The binder in this story, a nanobody, covers a surface of a DUF2171 domain-containing protein that is pieced together from short helices, strands and the loops between them. Aromatic and aliphatic side chains lie there among polar groups and exposed backbone.

The target sequence is: MADYSDDHIGKRVVTQGGVEIGTVDDVRNGDMYVSVTTDDTNETVDQLGWEGPVEQDVHHLRDQYVSDITENTVRLRV

The starting nanobody is: EVQLVESGGGLVQPGGSLRLSCAASGGPFLFSRMGWFRQAPGKEREFVAAINLIFDRTAYADSVKGRFTISADNSKNTAYLQMNSLKPEDTAVYYCAKGNSSSGLDWGQGTLVTVSS

Co-folded model of the target and the binder:
Amino acid sequence: MADYSDDHIGKRVVTQGGVEIGTVDDVRNGDMYVSVTTDDTNETVDQLGWEGPVEQDVHHLRDQYVSDITENTVRLRV
Amino acid sequence: EVQLVESGGGLVQPGGSLRLSCAASGGPFLFSRMGWFRQAPGKEREFVAAINLIFDRTAYADSVKGRFTISADNSKNTAYLQMNSLKPEDTAVYYCAKGNSSSGLDWGQGTLVTVSS
């Protein structure tokens, strides 16, 4: 289990295909939380989208999906 | 390239259960977003259920809430749809979809579910 520091707050969260899905909003107890950016240009993608049925702007980013963290970016394995 | 193959469809009586599977092949996989859609004859394809594995979130169409459960197993590269308390109106071809890293979707070929006496 990773134990992330708050040094990552503000970094862009980016997929392997180069899609920015949000930014790191907070770190709580070593876990990163992401403010997800919604793009409604593809409604089918929205139904599978980064925001679930829950009315939250901030989501816990599961550690197994983190590939690499650079100076400005959290890169996802997906 | 990613290939998705649905299975588990069939004929079932009202009130019965089926479990659909969607097996992915063609690359190294860690599922991010998976979904199920369905299309009944003469109707538009409609959303059924989705899972976001990055954030561990699920969503369901109102017509299936409480009856259907979506899940996924990264170790098997497979997503599932558990369908309980099936009704004739659930009769459709069920398609799985997988989000890719470029905001697009990959689609399966579909599996037929028939709910009839």

All structures and binding effects here are computed, and none has been measured. Residues are numbered sequentially along each chain, without an antibody numbering scheme, and every swap is in the binder.

At the start, the binder's CDR1 loop lies against target Y65 and V78, CDR2 reaches across target W50 and the H59 to R62 stretch, and CDR3 meets the T15 to G17 loop. Each mutant is built on the current lead and compared with it.

The first mutant combines I54L and S102H, which the model estimates to weaken binding. In CDR2, I54 rests on target W50, Y65 and V78 and pairs its backbone with R62, while S102 in CDR3 only grazes target G17 and V19. Leucine moves a branch and histidine adds a ring, but the mutant cannot be placed reliably, so neither can be singled out.

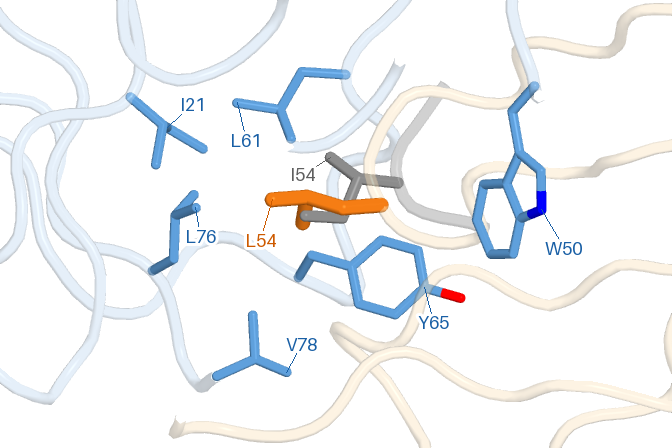
I54L among target W50, L61, Y65 and V78, with the old side chain in gray, the new one in orange and target residues in blue. In every panel, a dashed line is a polar contact in that particular model; the description keeps to bonds found in a majority of the models.

With L30G, R33K and T58V applied, predicted binding is reduced. In CDR1, L30 lies on target Y65, R77 and V78, and R33 on L48 and W50; T58 in CDR2 hardly reaches target P53. The new binding geometry is uncertain, though glycine plainly has no side chain to replace the leucine's packing.

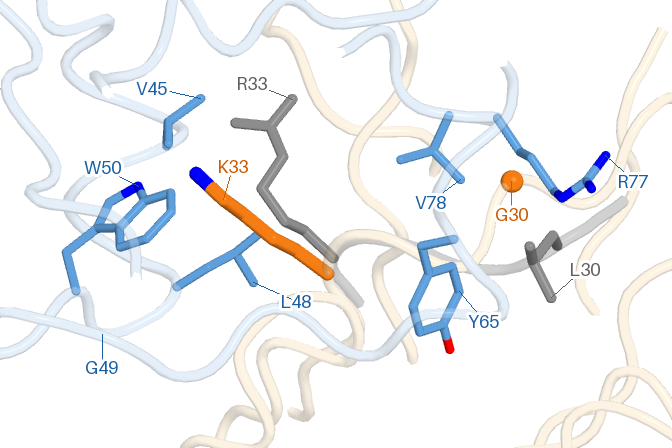
R33K and L30G near target L48, W50, Y65, R77 and V78.

L30G, F31D and R57G together likely make a looser binder. Besides stripping L30, they put a charge at F31, whose backbone hydrogen-bonds to target Y65, and remove the CDR2 arginine that touches target V54 and bonds to Q56. No dependable complex emerges, but two new glycines could cost both packing and loop rigidity.

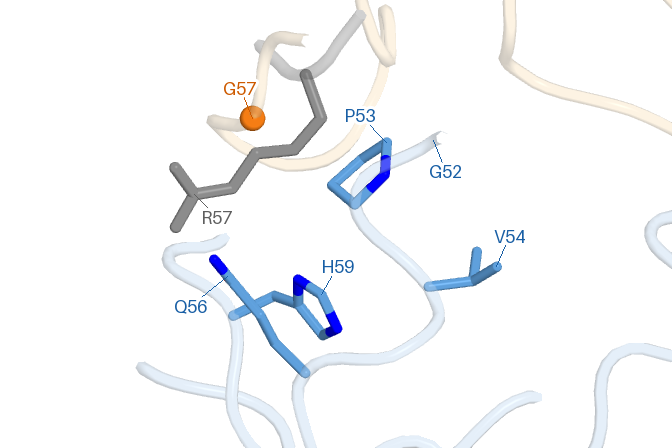
R57G beside target V54, Q56 and H59.

For R33A with R57S, the model expects binding to fall. Both long arginines become stubs that would struggle to reach their target partners, L48 and W50 for one, V54 and Q56 for the other. Lost reach is only a guess, since the docking is unresolved.

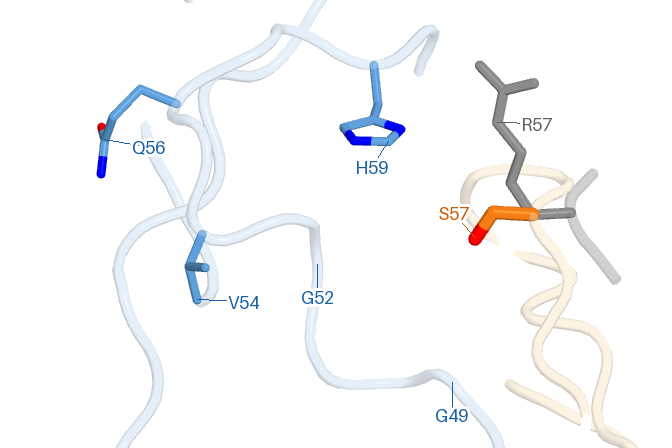
R57S near target V54, Q56 and H59.

The model suggests that L30Q, S101T and S103N leave affinity lower than before. Glutamine makes a greasy CDR1 contact polar. In CDR3, S101 fits against target Q16 and hydrogen-bonds with T15 and G17, while S103 skims V19 and V45. Larger residues might crowd this spot, although no trustworthy structure is available to check.

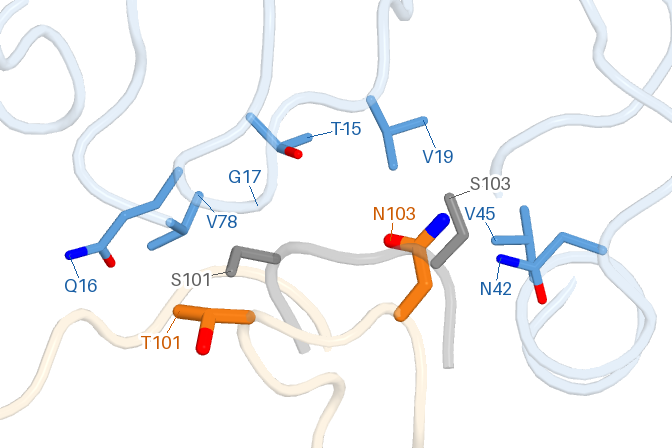
S101T and S103N by target T15, Q16, G17, V19 and V45.

Pairing L30E with R33K gives a predicted loss of affinity. Glutamate brings a charge to the leucine's seat on target Y65 and V78, and lysine lacks the flat arginine tip that can lie against a ring like target W50. The complex is again ill-defined, leaving either swap a suspect.

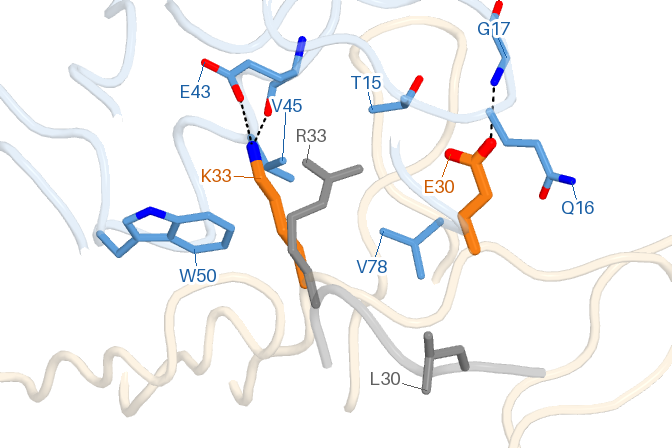
R33K and L30E with target V45, W50 and V78.

S32K, I54W and A59R diminish binding in the model's estimate. All three add bulk where the lead already touches the target: S32 at V78, I54 among W50, Y65 and V78, and A59 at P53. Overcrowding is plausible, but the mutant has no convincing placement to confirm it.

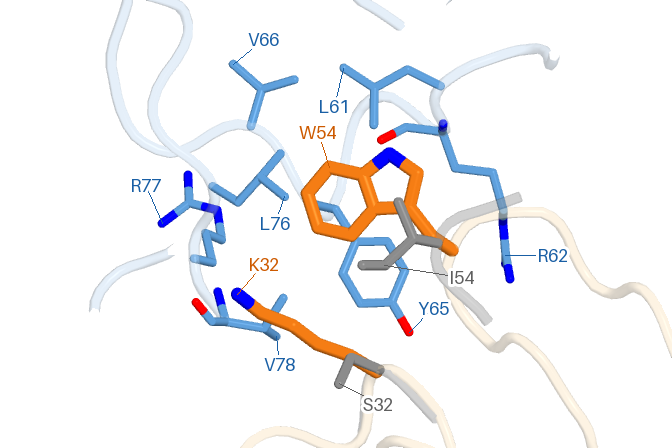
I54W and S32K laid onto the earlier design's pose, near target L61, Y65 and V78.

With A50Q, I54Q and L105I in place, binding is presumably reduced. Binder A50 in CDR2 and L105 in CDR3 both touch target L48. The glutamines bring polar amides into two hydrophobic contacts, where hydrogen-bond partners may be scarce, though the model cannot say where they end up.

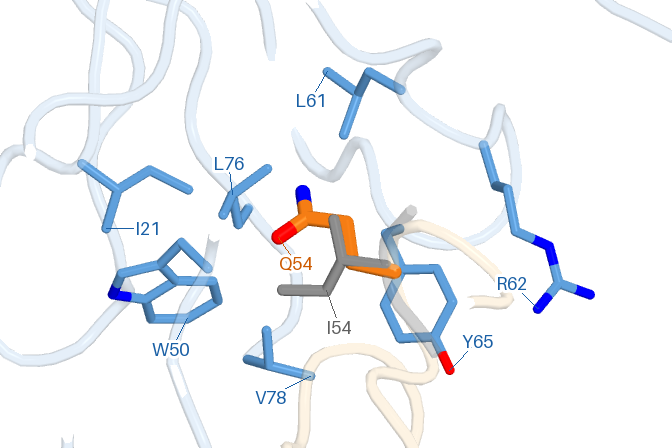
I54Q laid onto the earlier design's pose, among target W50, L61, Y65 and V78.

I54H, R57K and T58S likely loosen the binder's hold. Histidine puts a polar ring in the isoleucine's greasy site, lysine alters the group that bonds to target Q56, and serine trims a marginal contact with P53. The structure is too uncertain to apportion blame, and the starting design remains the lead.

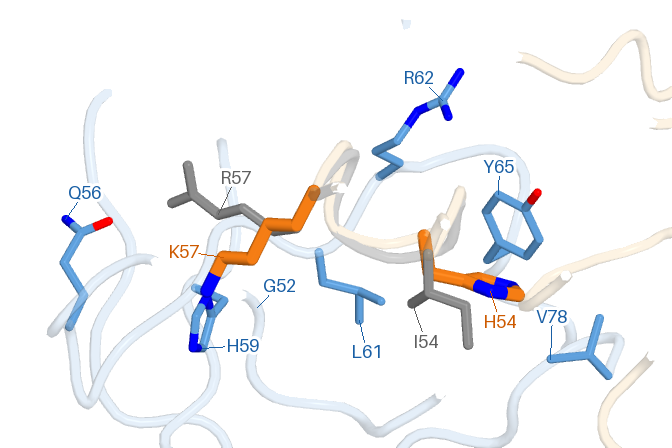
I54H and R57K laid onto the earlier design's pose, near target Q56, H59, L61 and Y65.

For G35P and S103K, binding is expected to drop. G35, at the end of CDR1, only brushes target L48, and S103 does the same to V19 and V45. These faint contacts explain little, and no clear complex is predicted. Proline may strain the nanobody's own backbone.

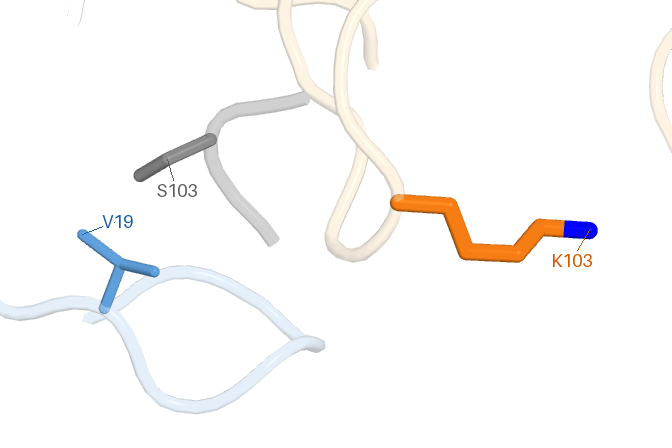
S103K laid onto the earlier design's pose, beside target V19.

The model suggests that I54L with L105V leaves affinity higher than before. L54 keeps the isoleucine's contacts and also reaches target L61, while the shorter V105 stays on target L48 but leaves T44. Binder R57 trades target V54 for a hydrogen bond to H59, F37 picks up Q47, and F55 loses I21 and V34. Since I54L also appeared in the first mutant, its companion swap evidently matters. This pair becomes the current lead.

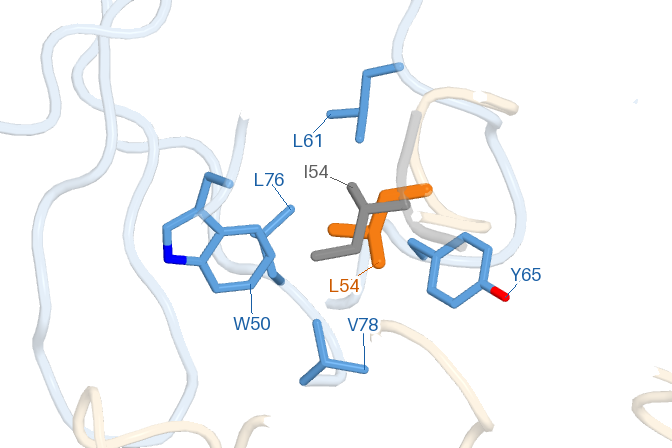
I54L among target W50, L61, Y65, L76 and V78.

F31L, S32A and R57L bring a large predicted gain. L31 keeps the backbone bond to target Y65, and A32 still sits on V78. L57 gives up the hydrogen bond to target H59 but stays against it, and neighboring F55 recovers I21 and V34. Binder F37 and W107 leave target T44, and L53 loses its bond to R62. Compact nonpolar side chains may let the loops seat better, though the contacts hardly explain so large a change. All three swaps carry forward.

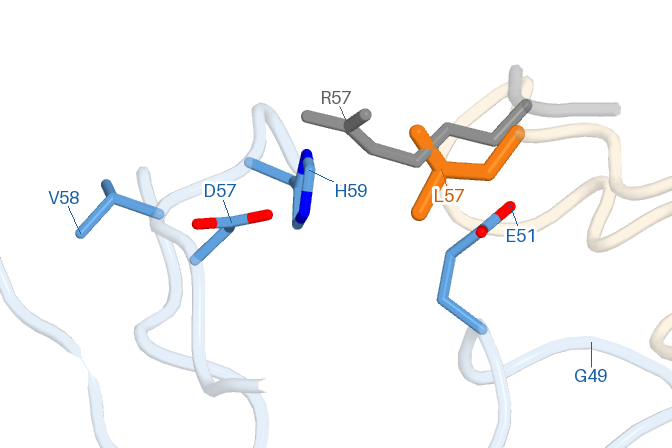
R57L beside target G49, E51 and H59.

By the model's estimate, M34E and S103G leave binding essentially unchanged. Before and after, binder position 34 only skims target L48, and position 103 only skims V19 and V45. Binder L53 regains its bond to target R62 as S101 loses one to G17, perhaps an even trade. The lead stays as it is.

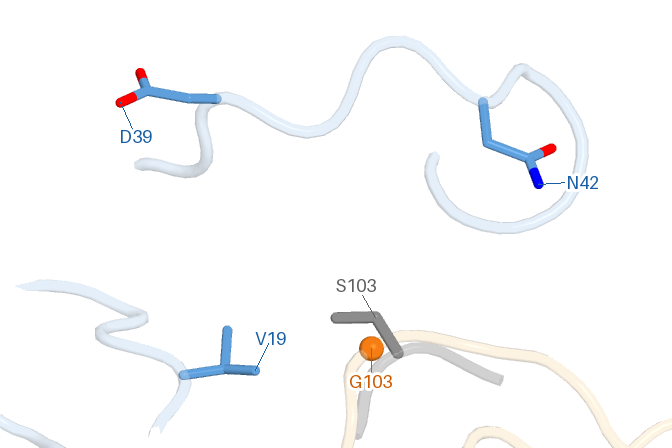
S103G near target V19, D39 and N42.

With A50L, D56E and G99M applied, predicted binding is sharply reduced. In the lead, A50 makes only glancing contact with target Q47 and L48, D56 in CDR2 with R62, and G99 in CDR3 with L48. A light touch need not mean room for these larger side chains, but without a reliable complex the cause stays open.

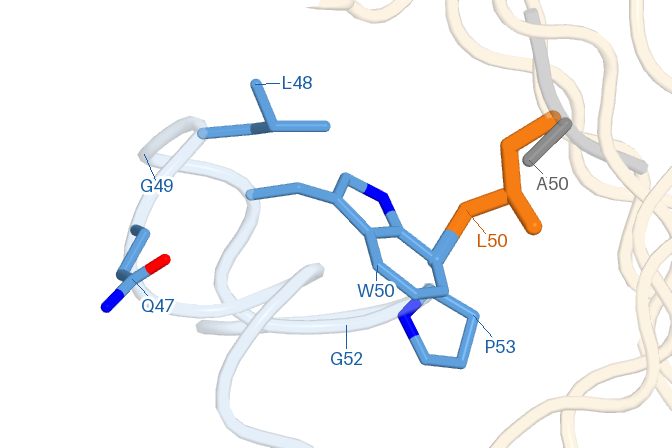
A50L near target Q47, L48 and W50.

L31F, L54E and G99T likely make a much looser binder. Phenylalanine returns to the position that bonds to target Y65, and threonine adds a branch near L48. Glutamate would sit among target W50, L61, Y65 and V78, where burying a charge should be costly. That remains an inference, as the model finds no firm placement.

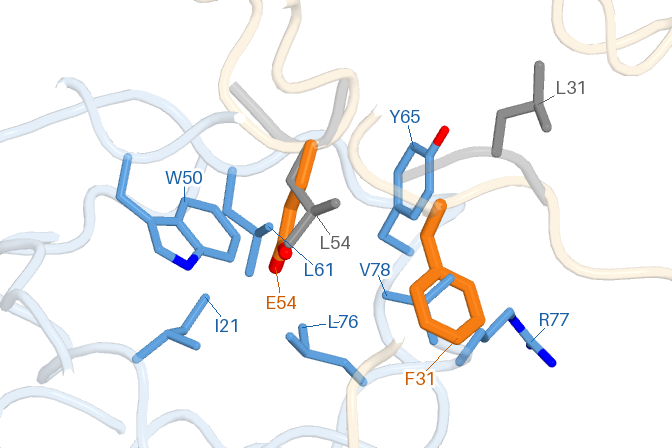
L54E and L31F laid onto the earlier design's pose, by target W50, L61, Y65 and V78.

For L57Y with S101N, the model expects binding to fall. Y57 stays on target H59, adds packing on G52 and V54, and hydrogen-bonds to the backbone of W50, E51 and G52. N101 keeps target T15 and Q16 and reaches V78, but only touches G17 where serine bonded to it. Binder L54 shifts from target V78 to L76, and L53 regains R62. The contacts do not explain the decline, a reminder that a busier interface need not be a better one.

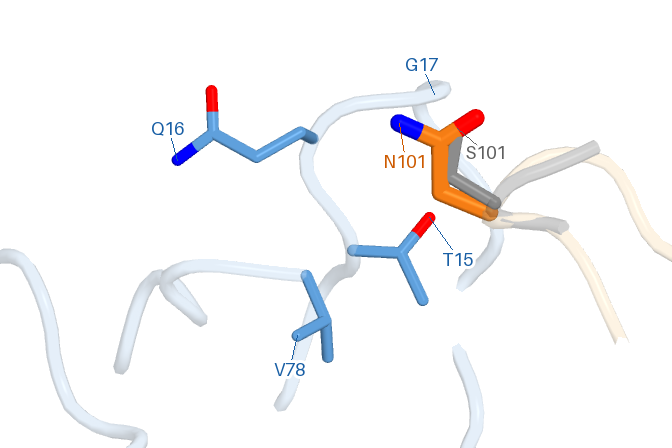
S101N beside target T15, Q16, G17 and V78.

The model suggests that L30M, F55L and L57V lower affinity. M30 keeps target Y65 and R77 and adds Q64, and V57 remains on H59. The clearest change is in the middle of CDR2: F55 spans target I21, V34, V36, H59, H60 and L61, whereas leucine holds only H59 and L61. Losing the ring's reach probably outweighs the new touches of binder L54 on target L76 and A97 on L48.

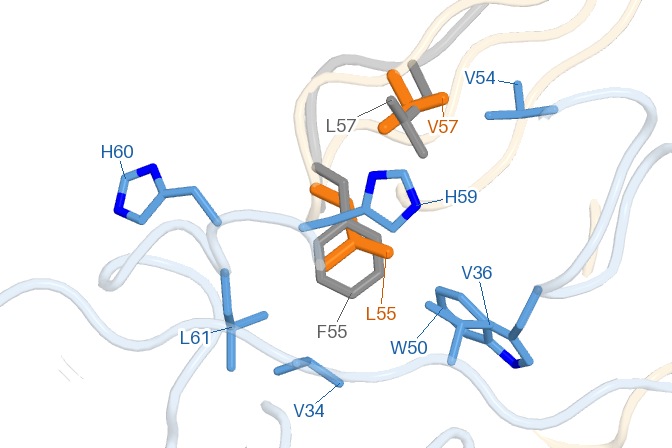
F55L and L57V near target V34, V36, H59, H60 and L61.

A50T, L54I and G99R yield a predicted gain in affinity. Where glycine barely met target L48, R99 forms a salt bridge with D39 and lays its long side chain against V45 and W50. T50 also meets target W50, while I54 leaves W50 and L61, adds L76, and keeps Y65, V78 and R62. The binder shifts as a whole, with F37 arriving on target W50 as R33 departs. The salt bridge is an appealing explanation, but no mutant isolates it, and all three swaps are kept.

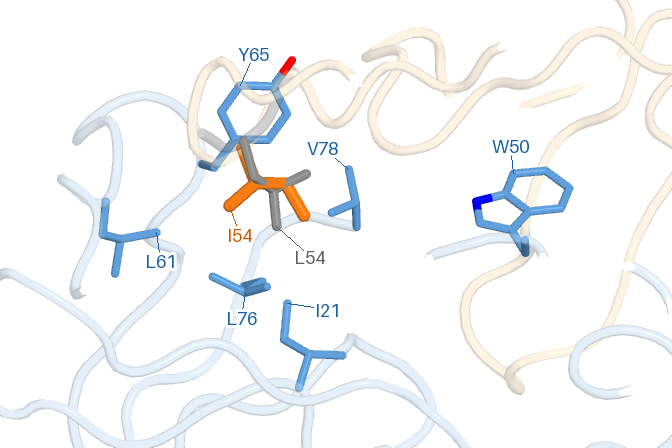
L54I among target W50, L61, Y65, L76 and V78.

That mutant is the best design overall, predicted to bind far better than the start, with moderate confidence in its interface. It carries F31L, S32A, A50T, R57L, G99R and L105V, with isoleucine restored at position 54.

Its sequence is: EVQLVESGGGLVQPGGSLRLSCAASGGPFLLARMGWFRQAPGKEREFVATINLIFDLTAYADSVKGRFTISADNSKNTAYLQMNSLKPEDTAVYYCAKRNSSSGVDWGQGTLVTVSS

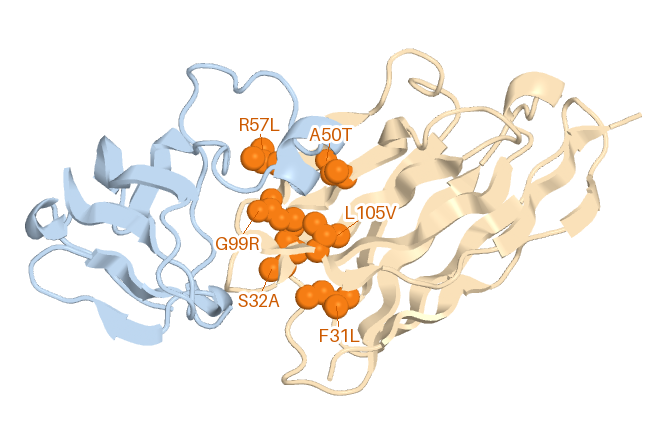
The whole final complex, with the target in pale blue, the binder in pale orange and side chains that differ from the start as orange spheres.

So what does this target want? The predictions favor a hydrophobic CDR2, with phenylalanine at binder position 55 spanning target I21, V34, V36, H59 and L61, isoleucine or leucine at 54 against Y65 and V78, and leucine at 57 on H59. In CDR1, they favor L30 and a small A32 around target V78, with the backbone of L31 bonded to Y65. Binder F37, T50, A97, R99 and V105 gather around target W50. Polar anchors complete the fit: binder R99 pairs with target D39, D56 with R62, and a small S101 bonds with T15 and G17.

The predictions argue against polar, charged or very bulky residues at binder position 54, replacing L30, shrinking F55 and enlarging S101. Because every mutant changes several residues, these are leanings drawn from combinations, and each would need a single swap to confirm it.